# Fitting an antibody to a colicin immunity protein

How does a binder grip a surface rich in carboxylates and glycines? Acidic side chains give up their water reluctantly, and glycine offers little to hold except backbone. That is the problem posed by this site on a colicin immunity protein from Gammaproteobacteria, where strands, loops and a helix meet.

Target sequence: MDEQLFYEKIGQLLIDAGPSDAKKIIARAELFAEGDGGSYEFDYFNKAGDLNWFDPDGRAVGDLTELLVQLRSHFVMNGLCAGEKAWSGCVVTLDVENIKINIEFKYDN

Starting antibody Fv: VH: QVQLVESGGGVVRPGRSLRLSCAASGFTFGIRDMNWVRQAPGKGLEWVAYIERLSDNTYYRDSVKGRFTISRDDSKNTLYLQMNSLRTEDTAVYYCARNLGLKTRRRPIHHGLGVWGLGTTVTVSS VL: DIVMTQSPLSLSVTPGEPASISCRSSQSLVDSDGNTYLDWYLQKPGHSPQLLIYLVSSRYSGVPDRFSGSGSGTEYTLKISRVEAEDVGVYYCMQSLEFPYTFGQGTKLEIK

Predicted starting complex, target first:
Amino acid sequence: MDEQLFYEKIGQLLIDAGPSDAKKIIARAELFAEGDGGSYEFDYFNKAGDLNWFDPDGRAVGDLTELLVQLRSHFVMNGLCAGEKAWSGCVVTLDVENIKINIEFKYDN
Amino acid sequence: QVQLVESGGGVVRPGRSLRLSCAASGFTFGIRDMNWVRQAPGKGLEWVAYIERLSDNTYYRDSVKGRFTISRDDSKNTLYLQMNSLRTEDTAVYYCARNLGLKTRRRPIHHGLGVWGLGTTVTVSS
Amino acid sequence: DIVMTQSPLSLSVTPGEPASISCRSSQSLVDSDGNTYLDWYLQKPGHSPQLLIYLVSSRYSGVPDRFSGSGSGTEYTLKISRVEAEDVGVYYCMQSLEFPYTFGQGTKLEIK
């Protein structure tokens, strides 16, 4: 799967899982190396500019986890990691109005 | 790589005790919920016991409650099952299994068993 | 305890053909958090069980997309769109809503 396709799927998933009045969605993920554990925090800005949080449906979190695990494997297989270890987490920022996604990857110690 | 390896099985007579161990590697054991699941010869899967991460919270199937004790030593990355007063119906392959560990702000999302050990055989016969 | 009932208990499938396995629970598997706690496992001959599907329809990492899960309330289905030789084994549904976790009886899948 092309890296751009991953970003498109993650963005659409967050739009579908997030509040209908969200103009910006932020997902903070900390994933275990084995890919079946970790923690998520979801925030959004509504159209009035207020910051709120939400918990999406658990299946959406599971699907997001699968996409992020696949993206991490893509990074490893293509030598895209910033060092010898794969990233352990990320911050996904989605501008809902402009359909613009940014992912900042986090690496452990 | 993530791995669970059980040991301590054997052949014993009814009324005796055995202690099973499950050695964990490749992950942070202390932050994961753990289970024992058994399978009698030619039969299906049967959940036995659960122990929560970072706490003493444990749960057991009724047929083993009071006889079996699940425990963990996080410093040794090891899960245990102490089996007392063994019965012929306890004859099975015993697997240790690790729950999925995803959570959000409010609570854990799911309890499925994502990682399984190789199994250790317990035979209770007279 | 929540009773999980699978059907069929055995099926024989020509390679490349679809397969479908049903699971019924004695009560709803929907929790107060809105999630539905139904999993599917495969135990290949001579191996430990492996997780295929969790939360009704979420594929576990590394599971091929020919496996899909569906259902709601008390009725659930695992489908394999095109059965391959490596899919042989015993399939179990399990509820993880409440303790004790309980499995269905198993469905043995064989190749014709």
């Amino acid at each position: 799967m092309d890296e751009q396709l991953f970003y498109e799927k993650i963005g659409q998933l967050l739009i579908d899982a997030g509040p209908s009045d969200a103009k910006k969605i932020i997902a903070r993920a900390e994933l275990f190396a084995e890919g079946d554990g970790g923690s998520y925090e979801f925030d959004y800005f509504n159209k009035a500019g207020d910051l709120n949080w939400f918990d999406p449906d658990g299946r959406a979190v599971g699907d997001l986890t699968e996409l992020l695990v696949q993206l991490r494997s893509h990074f490893v297989m293509n030598g895209l990691c910033a060092g010898e270890k794969a990233w352990s987490g990320c911050v996904v920022t989605l501008d809902v109005e402009n359909i613009k996604i940014n992912i900042e990857f986090k690496y452990d110690n | 790589q993530v791995q669970l390896v059980e040991s301590g099985g054997g052949v014993v007579r009814p009324g005796r005790s055995l202690r099973l161990s499950c050695a964990a590697s490749g992950f942070t054991f202390g932050i994961r919920d753990m289970n024992w699941v058994r399978q009698a010869p030619g039969k299906g899967l049967e959940w036995v016991a659960y122990i929560e991460r970072l706490s003493d919270n444990t749960y057991y199937r009724d047929s083993v409650k009071g006889r079996f004790t699940i425990s963990r030593d996080d410093s040794k990355n090891t899960l245990y099952l102490q089996m007392n007063s063994l019965r012929t119906e306890d004859t099975a392959v015993y697997y240790c299994a690790r729950n999925l560990g995803l959570k959000t702000r409010r609570r854990p999302i799911h309890h499925g068993l994502g990682v399984w050990g190789l199994g250790t055989t317990v035979t209770v016969s007279s | 305890d929540i009773v999980m009932t699978q059907s069929p208990l055995s099926l024989s499938v020509t390679p490349g053909e679809p397969a479908s396995i049903s699971c019924r629970s004695s009560q709803s598997l929907v929790d107060s958090d809105g999630n539905t706690y139904l999993d599917w496992y495969l135990q290949k001959p001579g191996h430990s069980p492996q997780l295929l599907i969790y939360l009704v329809s979420s594929r576990y990492s590394g599971v091929p997309d020919r496996f899909s899960g569906s259902g709601s309330g008390t009725e659930y289905t695992l489908k394999i769109s095109r059965v391959e030789a490596e899919d042989v084994g015993v399939y179990y549904c399990m509820q993880s809503l409440e303790f004790p976790y309980t499995f269905g009886q198993g469905t043995k899948l064989e190749i014709k």

Every structure and outcome here is computed rather than measured, with the effect of each change inferred from how a predicted interface is rated. Each mutant is made from the template, the best design so far, and compared with it. Antibody residues are marked heavy or light, and numbering runs sequentially along each chain.

## Heavy R98E and light Y60P

What is your verdict on heavy R98E with light Y60P: a help, a hindrance, or neither? A large hindrance, by prediction.

In the template, heavy R98 forms salt bridges with target E34 and D36, while light Y60 packs against that same aspartate and hydrogen-bonds to it. The mutant cannot be placed reliably on the target. Glutamate would probably repel this acidic loop, and proline has no hydroxyl to offer it, so either change could be responsible.

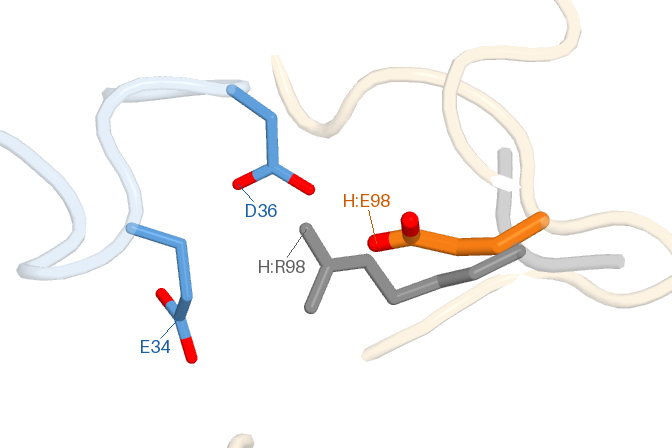
Heavy R98E beside target E34 and D36, with the old side chain gray, the new one orange and target residues blue. Each close-up shows one of several predicted models, with close polar atoms joined by dashes; the text goes by what most predictions agree on, which may be fewer bonds.

## Heavy R32L and L102F

Does heavy R32L with L102F hurt or help? It is predicted to hurt badly.

Heavy R32 rests against target F32 and pairs with target E34 and D36, while heavy L102 lies over target G37, G38 and T65. No dependable bound structure emerges for the mutant. Leucine cannot replace arginine's charge, which is a plausible cause, although the pair is judged together.

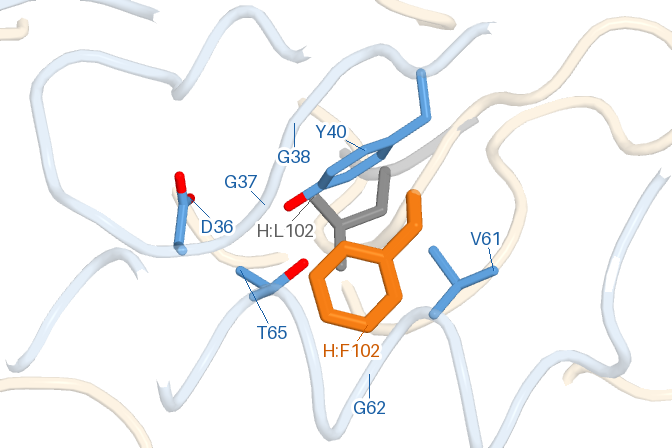
Heavy L102F near target D36, G37, G38, Y40, V61, G62 and T65.

## Heavy L102F and I109Y

Does heavy L102F with I109Y weaken or strengthen binding? It strengthens predicted binding, and this mutant becomes the template.

Heavy F102 keeps the leucine's contacts with target G37 and T65, gives up G38, and adds D36, V61 and G62. A flat ring may suit the exposed backbone around these glycines. Heavy I109 lies against target G58 and V61, whereas the tyrosine only grazes target P56. Elsewhere, light S61 gains a hydrogen bond to target E66, and heavy K103 and T104 lose some packing. The phenylalanine is the tempting explanation, but the gain belongs to the pair.

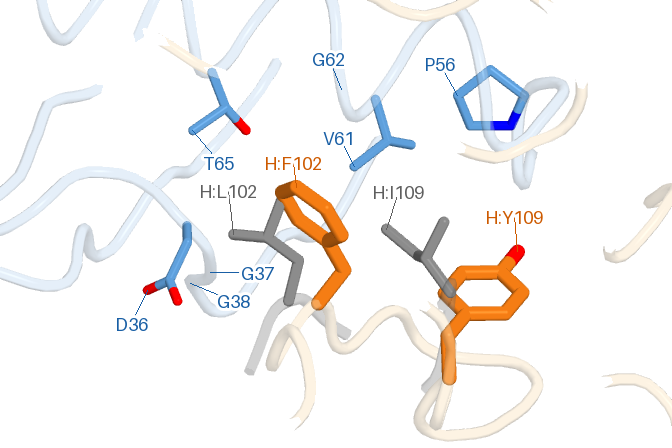
Heavy L102F and I109Y with target D36, G37, G38, P56, V61, G62 and T65.

## Heavy R98K

With heavy R98K, would the antibody hold the target more firmly? No, far less firmly in the model.

Arginine packs against target E34 and bridges to both E34 and D36. Lysine keeps only the salt bridge to D36. Light S61 also loses its bond to target E66, while heavy R107 gains one to the backbone of target P56. Since the charge is the same, shape seems to matter: arginine's broad guanidinium group can span neighbouring carboxylates more readily than lysine's compact amine.

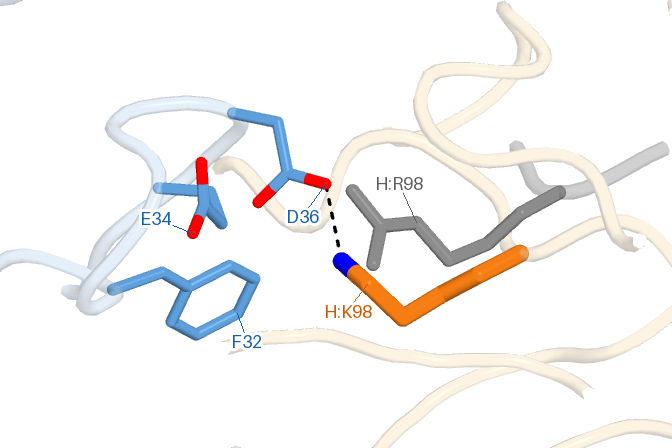
Heavy R98K beside target F32, E34 and D36.

## Heavy R32S and F102L

If we introduce heavy R32S and F102L, does binding go down? Yes, predicted binding drops steeply.

The mutant has no trustworthy placement, so we can only reason from the template. Serine is short and neutral, unable to reproduce the salt bridges from heavy R32 to target E34 and D36. Leucine removes the ring lying against target V61 and G62. Both losses may contribute.

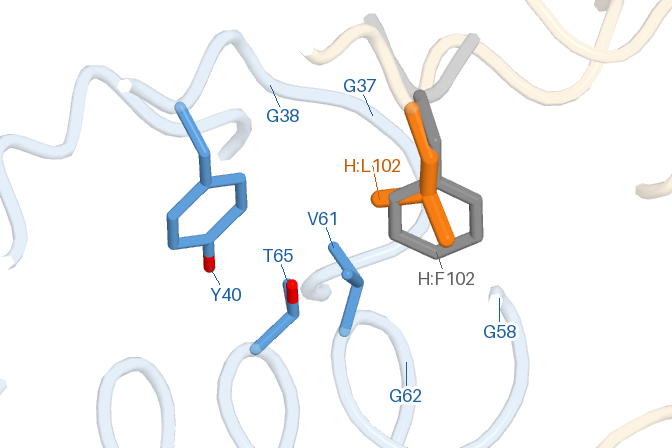
Heavy F102L among target G37, G38, Y40, G58, V61, G62 and T65.

## Heavy N99R and F102Y

Is heavy N99R with F102Y a help, a hindrance, or neither? A hindrance, according to the prediction.

Neither asparagine nor arginine at heavy 99 touches the target consistently. Heavy Y102 keeps target V61 and G62, trades D36, G37 and T65 for Y40, and hydrogen-bonds to the backbone of G58. Heavy T104 regains packing against target D55, but light L55 loses target R59 and light S61 loses target E66. An added hydrogen bond evidently does not guarantee a better interface.

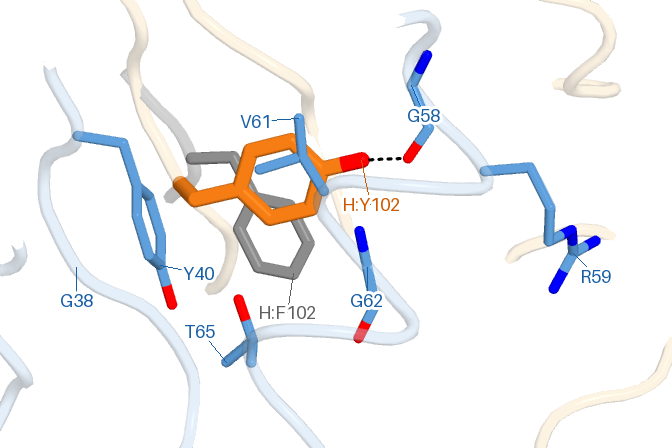
Heavy F102Y with target G38, Y40, G58, R59, V61, G62 and T65.

## Light N35K

Would you say light N35K hurts or helps? It helps in the model, and the mutant becomes the template.

Asparagine hydrogen-bonds to the backbone of target G58, while lysine merely brushes target G62, so the local contacts do not explain the gain. A shift elsewhere might. Heavy R53 now bonds to target S39, heavy T104 packs against target D55, and heavy F102 leaves target D36, G37 and T65 for Y40.

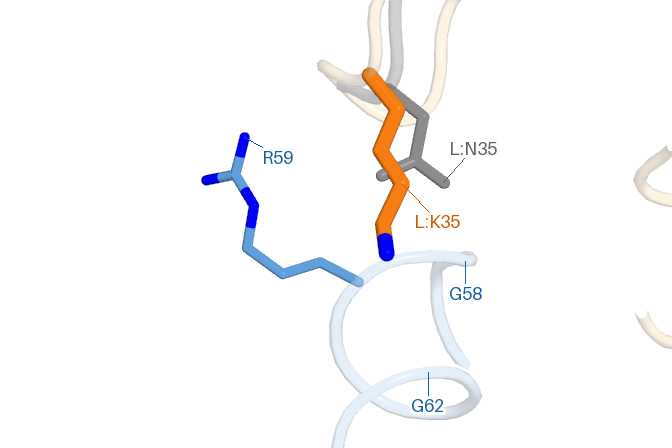
Light N35K near target G58, R59 and G62, with the old binder laid onto the new pose.

## Heavy K103I and Y109I

Do heavy K103I and Y109I weaken or strengthen binding? They greatly weaken computed binding.

In the template, heavy K103 pairs its backbone with those of target G38 and Y40, as neighbouring strands do, and heavy Y109 now rests on target G58. The mutant's position on the target is uncertain. A branched side chain might disturb the strand's surroundings, or the missing ring might matter, but this pair cannot tell us which.

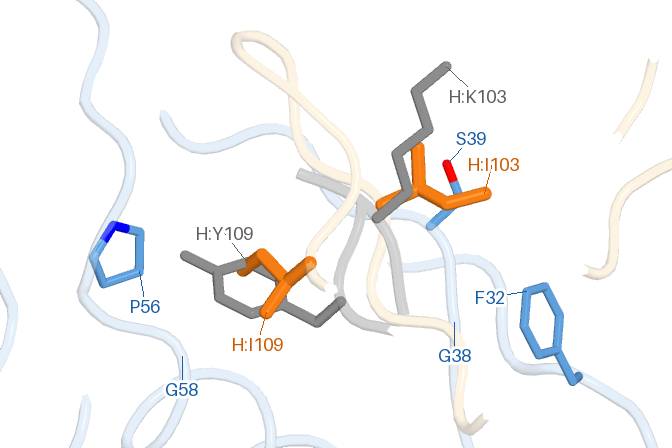
Heavy K103I and Y109I with target F32, G38, S39, P56 and G58.

## Heavy F102W and K103V

Would heavy F102W with K103V give a firmer hold? No, the predicted hold is less firm.

Heavy F102 touches target Y40, V61 and G62. Tryptophan keeps Y40 and spreads across target L31, G37, G38, S39 and T65, but leaves V61 and G62 on the helix. Valine preserves the backbone pairing at heavy 103. The cost may lie in the ring's new position or in losing the lysine side chain.

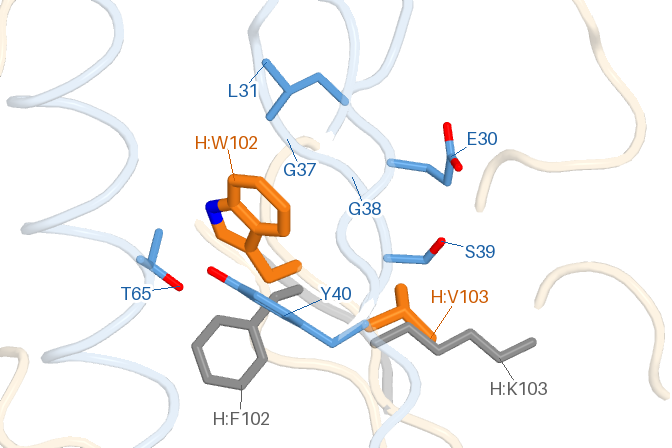
Heavy F102W and K103V with target E30, L31, G37, G38, S39, Y40 and T65.

## Heavy R32Y and Y109I

So if we make heavy R32Y and Y109I, does binding fall? Yes, it is predicted to fall sharply.

No convincing complex is found. Tyrosine could in principle lie against target F32 as heavy R32 does, but it brings no positive charge for target E34 and D36. The isoleucine also takes the ring away from target G58, so the blame cannot be assigned to either alone.

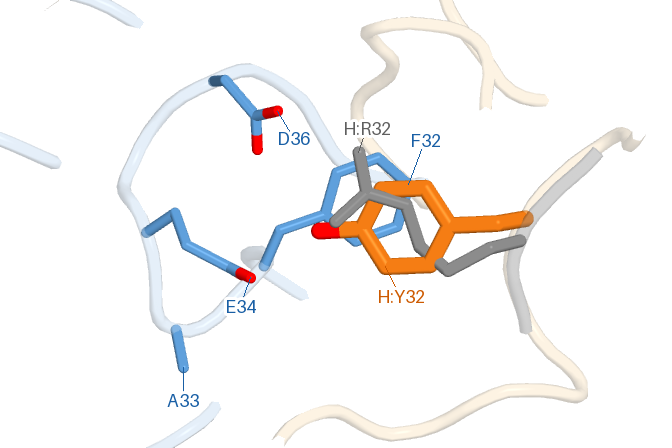
Heavy R32Y near target F32, A33, E34 and D36, with the mutant laid onto the template's pose.

## Heavy F102R and Y109S

How would you judge heavy F102R with Y109S: help, hindrance, or neither? A severe hindrance, as modelled.

These changes remove the rings that cover target Y40, G58, V61 and G62, and the mutant settles into no reliable arrangement. Arginine probably suits this uncharged patch poorly, however acidic the surroundings, and serine may be too small to reach the helix.

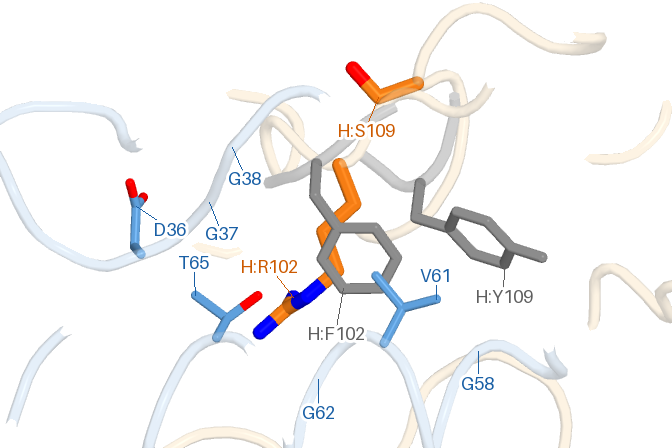
Heavy F102R and Y109S with target D36, G37, G38, G58, V61, G62 and T65.

## Heavy I31F and Y109F

Do heavy I31F and Y109F hurt or help? They hurt predicted binding a great deal.

Heavy I31 sits against target F32, whereas phenylalanine only skims target E30 and F32. Heavy F109 still covers target G58, as the tyrosine does. The visible loss is at heavy 31, where a bulkier ring may fit less well, although the missing hydroxyl at heavy 109 could also count.

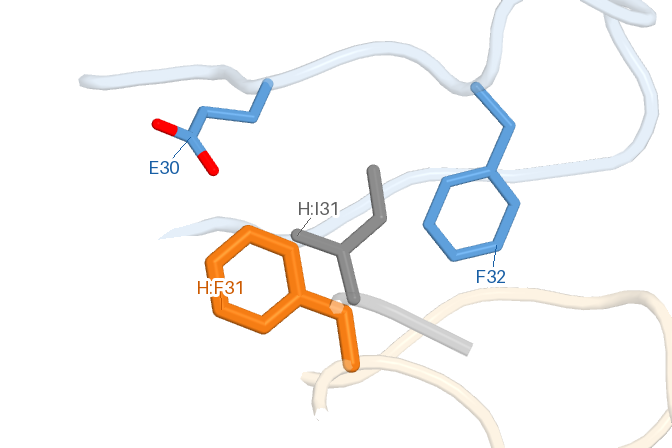
Heavy I31F beside target E30 and F32.

## Light K35Q and S58K

Does light K35Q with S58K weaken or strengthen binding? It greatly strengthens modelled binding, and both changes enter the template.

At light 35, lysine's glancing contact with target G62 gives way to glutamine packed against target R59. A neutral amide is plausibly a better neighbour for that arginine. At light 58, a serine with no lasting contact becomes a lysine that forms a salt bridge with target E66. Heavy V2 also regains contact with target E34. Together, the changes move a positive charge to where it has an acidic partner, which may explain the gain.

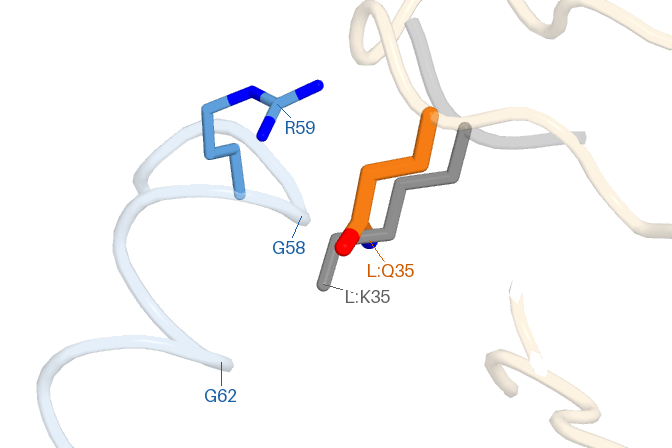
Light K35Q beside target G58, R59 and G62.

## Heavy K103I

Given heavy K103I alone, would the antibody hold on more firmly? No, less firmly, by prediction.

The backbone pairing with target G38 and Y40 survives, but heavy R53 loses its hydrogen bonds to target S39 and the backbone of target G38. The branched isoleucine may unsettle this neighbouring contact. A side chain can matter even when its residue meets the target through backbone.

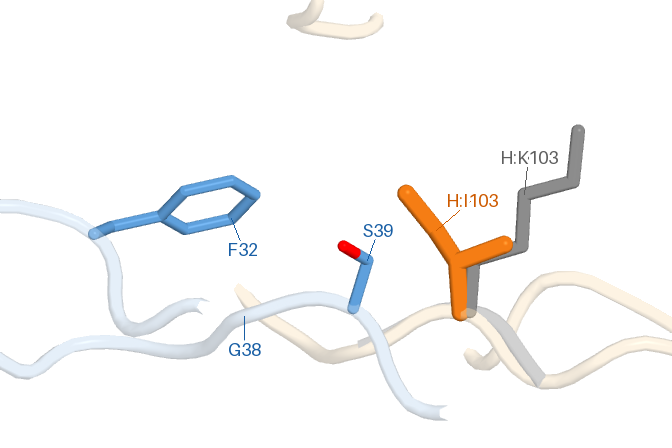
Heavy K103I near target F32, G38 and S39.

## Heavy F102Y and R105I

If we bring in heavy F102Y and R105I, does binding go down? Yes, computed binding drops a long way.

Heavy Y102 retains the phenylalanine's packing and adds hydrogen bonds to the backbone of target G58 and G62. Heavy I105 still lies against target E41 and W53, but lacks arginine's salt bridges to E41 and D43 and its hydrogen bonds with F42 and D55. Heavy T104 also loses packing against target D55. The lost polar network is the likelier cause, though neither change is tested alone.

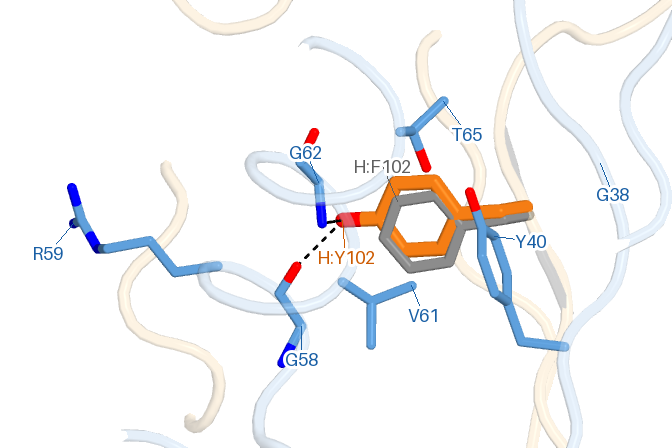
Heavy F102Y among target G38, Y40, G58, R59, V61, G62 and T65.

## Heavy R106Q and Y109L

What is your verdict on heavy R106Q with Y109L: help, hindrance, or neither? The prediction is a major hindrance.

Glutamine keeps the arginine's contact with target W53 and the bond from its own backbone to target D55, but no longer packs against that aspartate. Leucine loses the tyrosine's contact with target G58. Heavy F102 also slides from target G38 and G58 toward G37 and T65, suggesting that the smaller side chains alter how the whole loop sits.

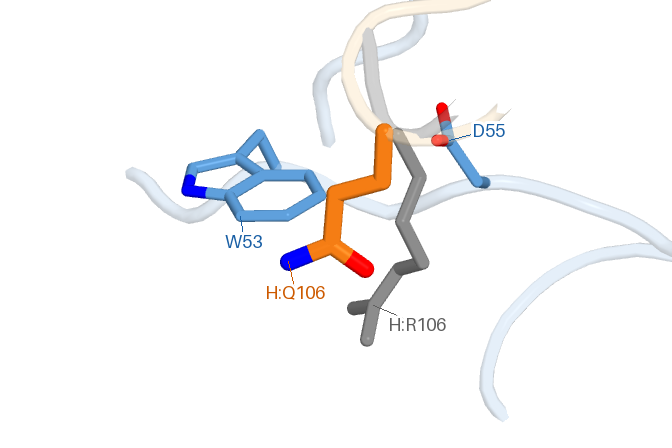
Heavy R106Q beside target W53 and D55.

## What this target wants from a binder

The best design overall is the light K35Q and S58K mutant. Relative to the start it carries heavy L102F and I109Y with light N35Q and S58K. Its interface is modelled with confidence, and its predicted binding is far better.

Final sequence: VH: QVQLVESGGGVVRPGRSLRLSCAASGFTFGIRDMNWVRQAPGKGLEWVAYIERLSDNTYYRDSVKGRFTISRDDSKNTLYLQMNSLRTEDTAVYYCARNLGFKTRRRPYHHGLGVWGLGTTVTVSS VL: DIVMTQSPLSLSVTPGEPASISCRSSQSLVDSDGQTYLDWYLQKPGHSPQLLIYLVSKRYSGVPDRFSGSGSGTEYTLKISRVEAEDVGVYYCMQSLEFPYTFGQGTKLEIK

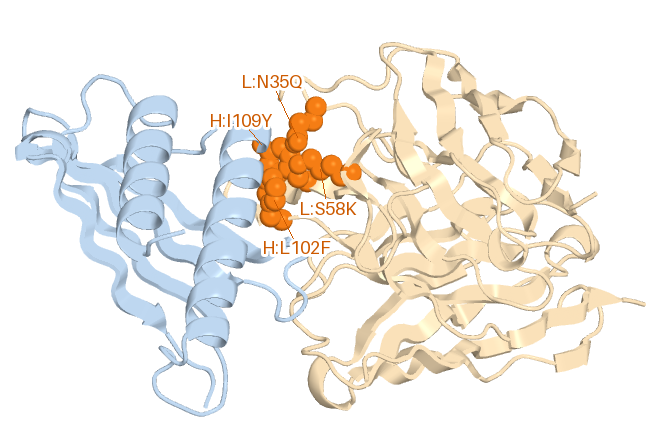
The final complex, with the target pale blue, the binder pale orange and side chains that differ from the start as orange spheres.

The predictions favor positive charges placed directly against acidic partners: arginines at heavy 32 and 98 for target E34 and D36, arginine at heavy 105 for target E41 and D43, and lysine at light 58 for target E66. They also favor a CDR-H3 that pairs its backbone with the target strand, keeping lysine at heavy 103 and laying heavy R106 against target W53 and D55.

For packing, they favor phenylalanine at heavy 102 between strand and helix, tyrosine at heavy 109 over target G58, isoleucine at heavy 31 against target F32, and glutamine at light 35 beside target R59. Only heavy R98K, heavy K103I and light N35K are tested singly, so the other preferences rest on paired changes.

The predictions argue against neutralizing or reversing the salt-bridging arginines, treating lysine as an equivalent at heavy 98, and putting branched residues at heavy 103. More tentatively, they disfavor extra bulk at heavy 31, extra bulk or polarity at heavy 102, and smaller side chains at heavy 109.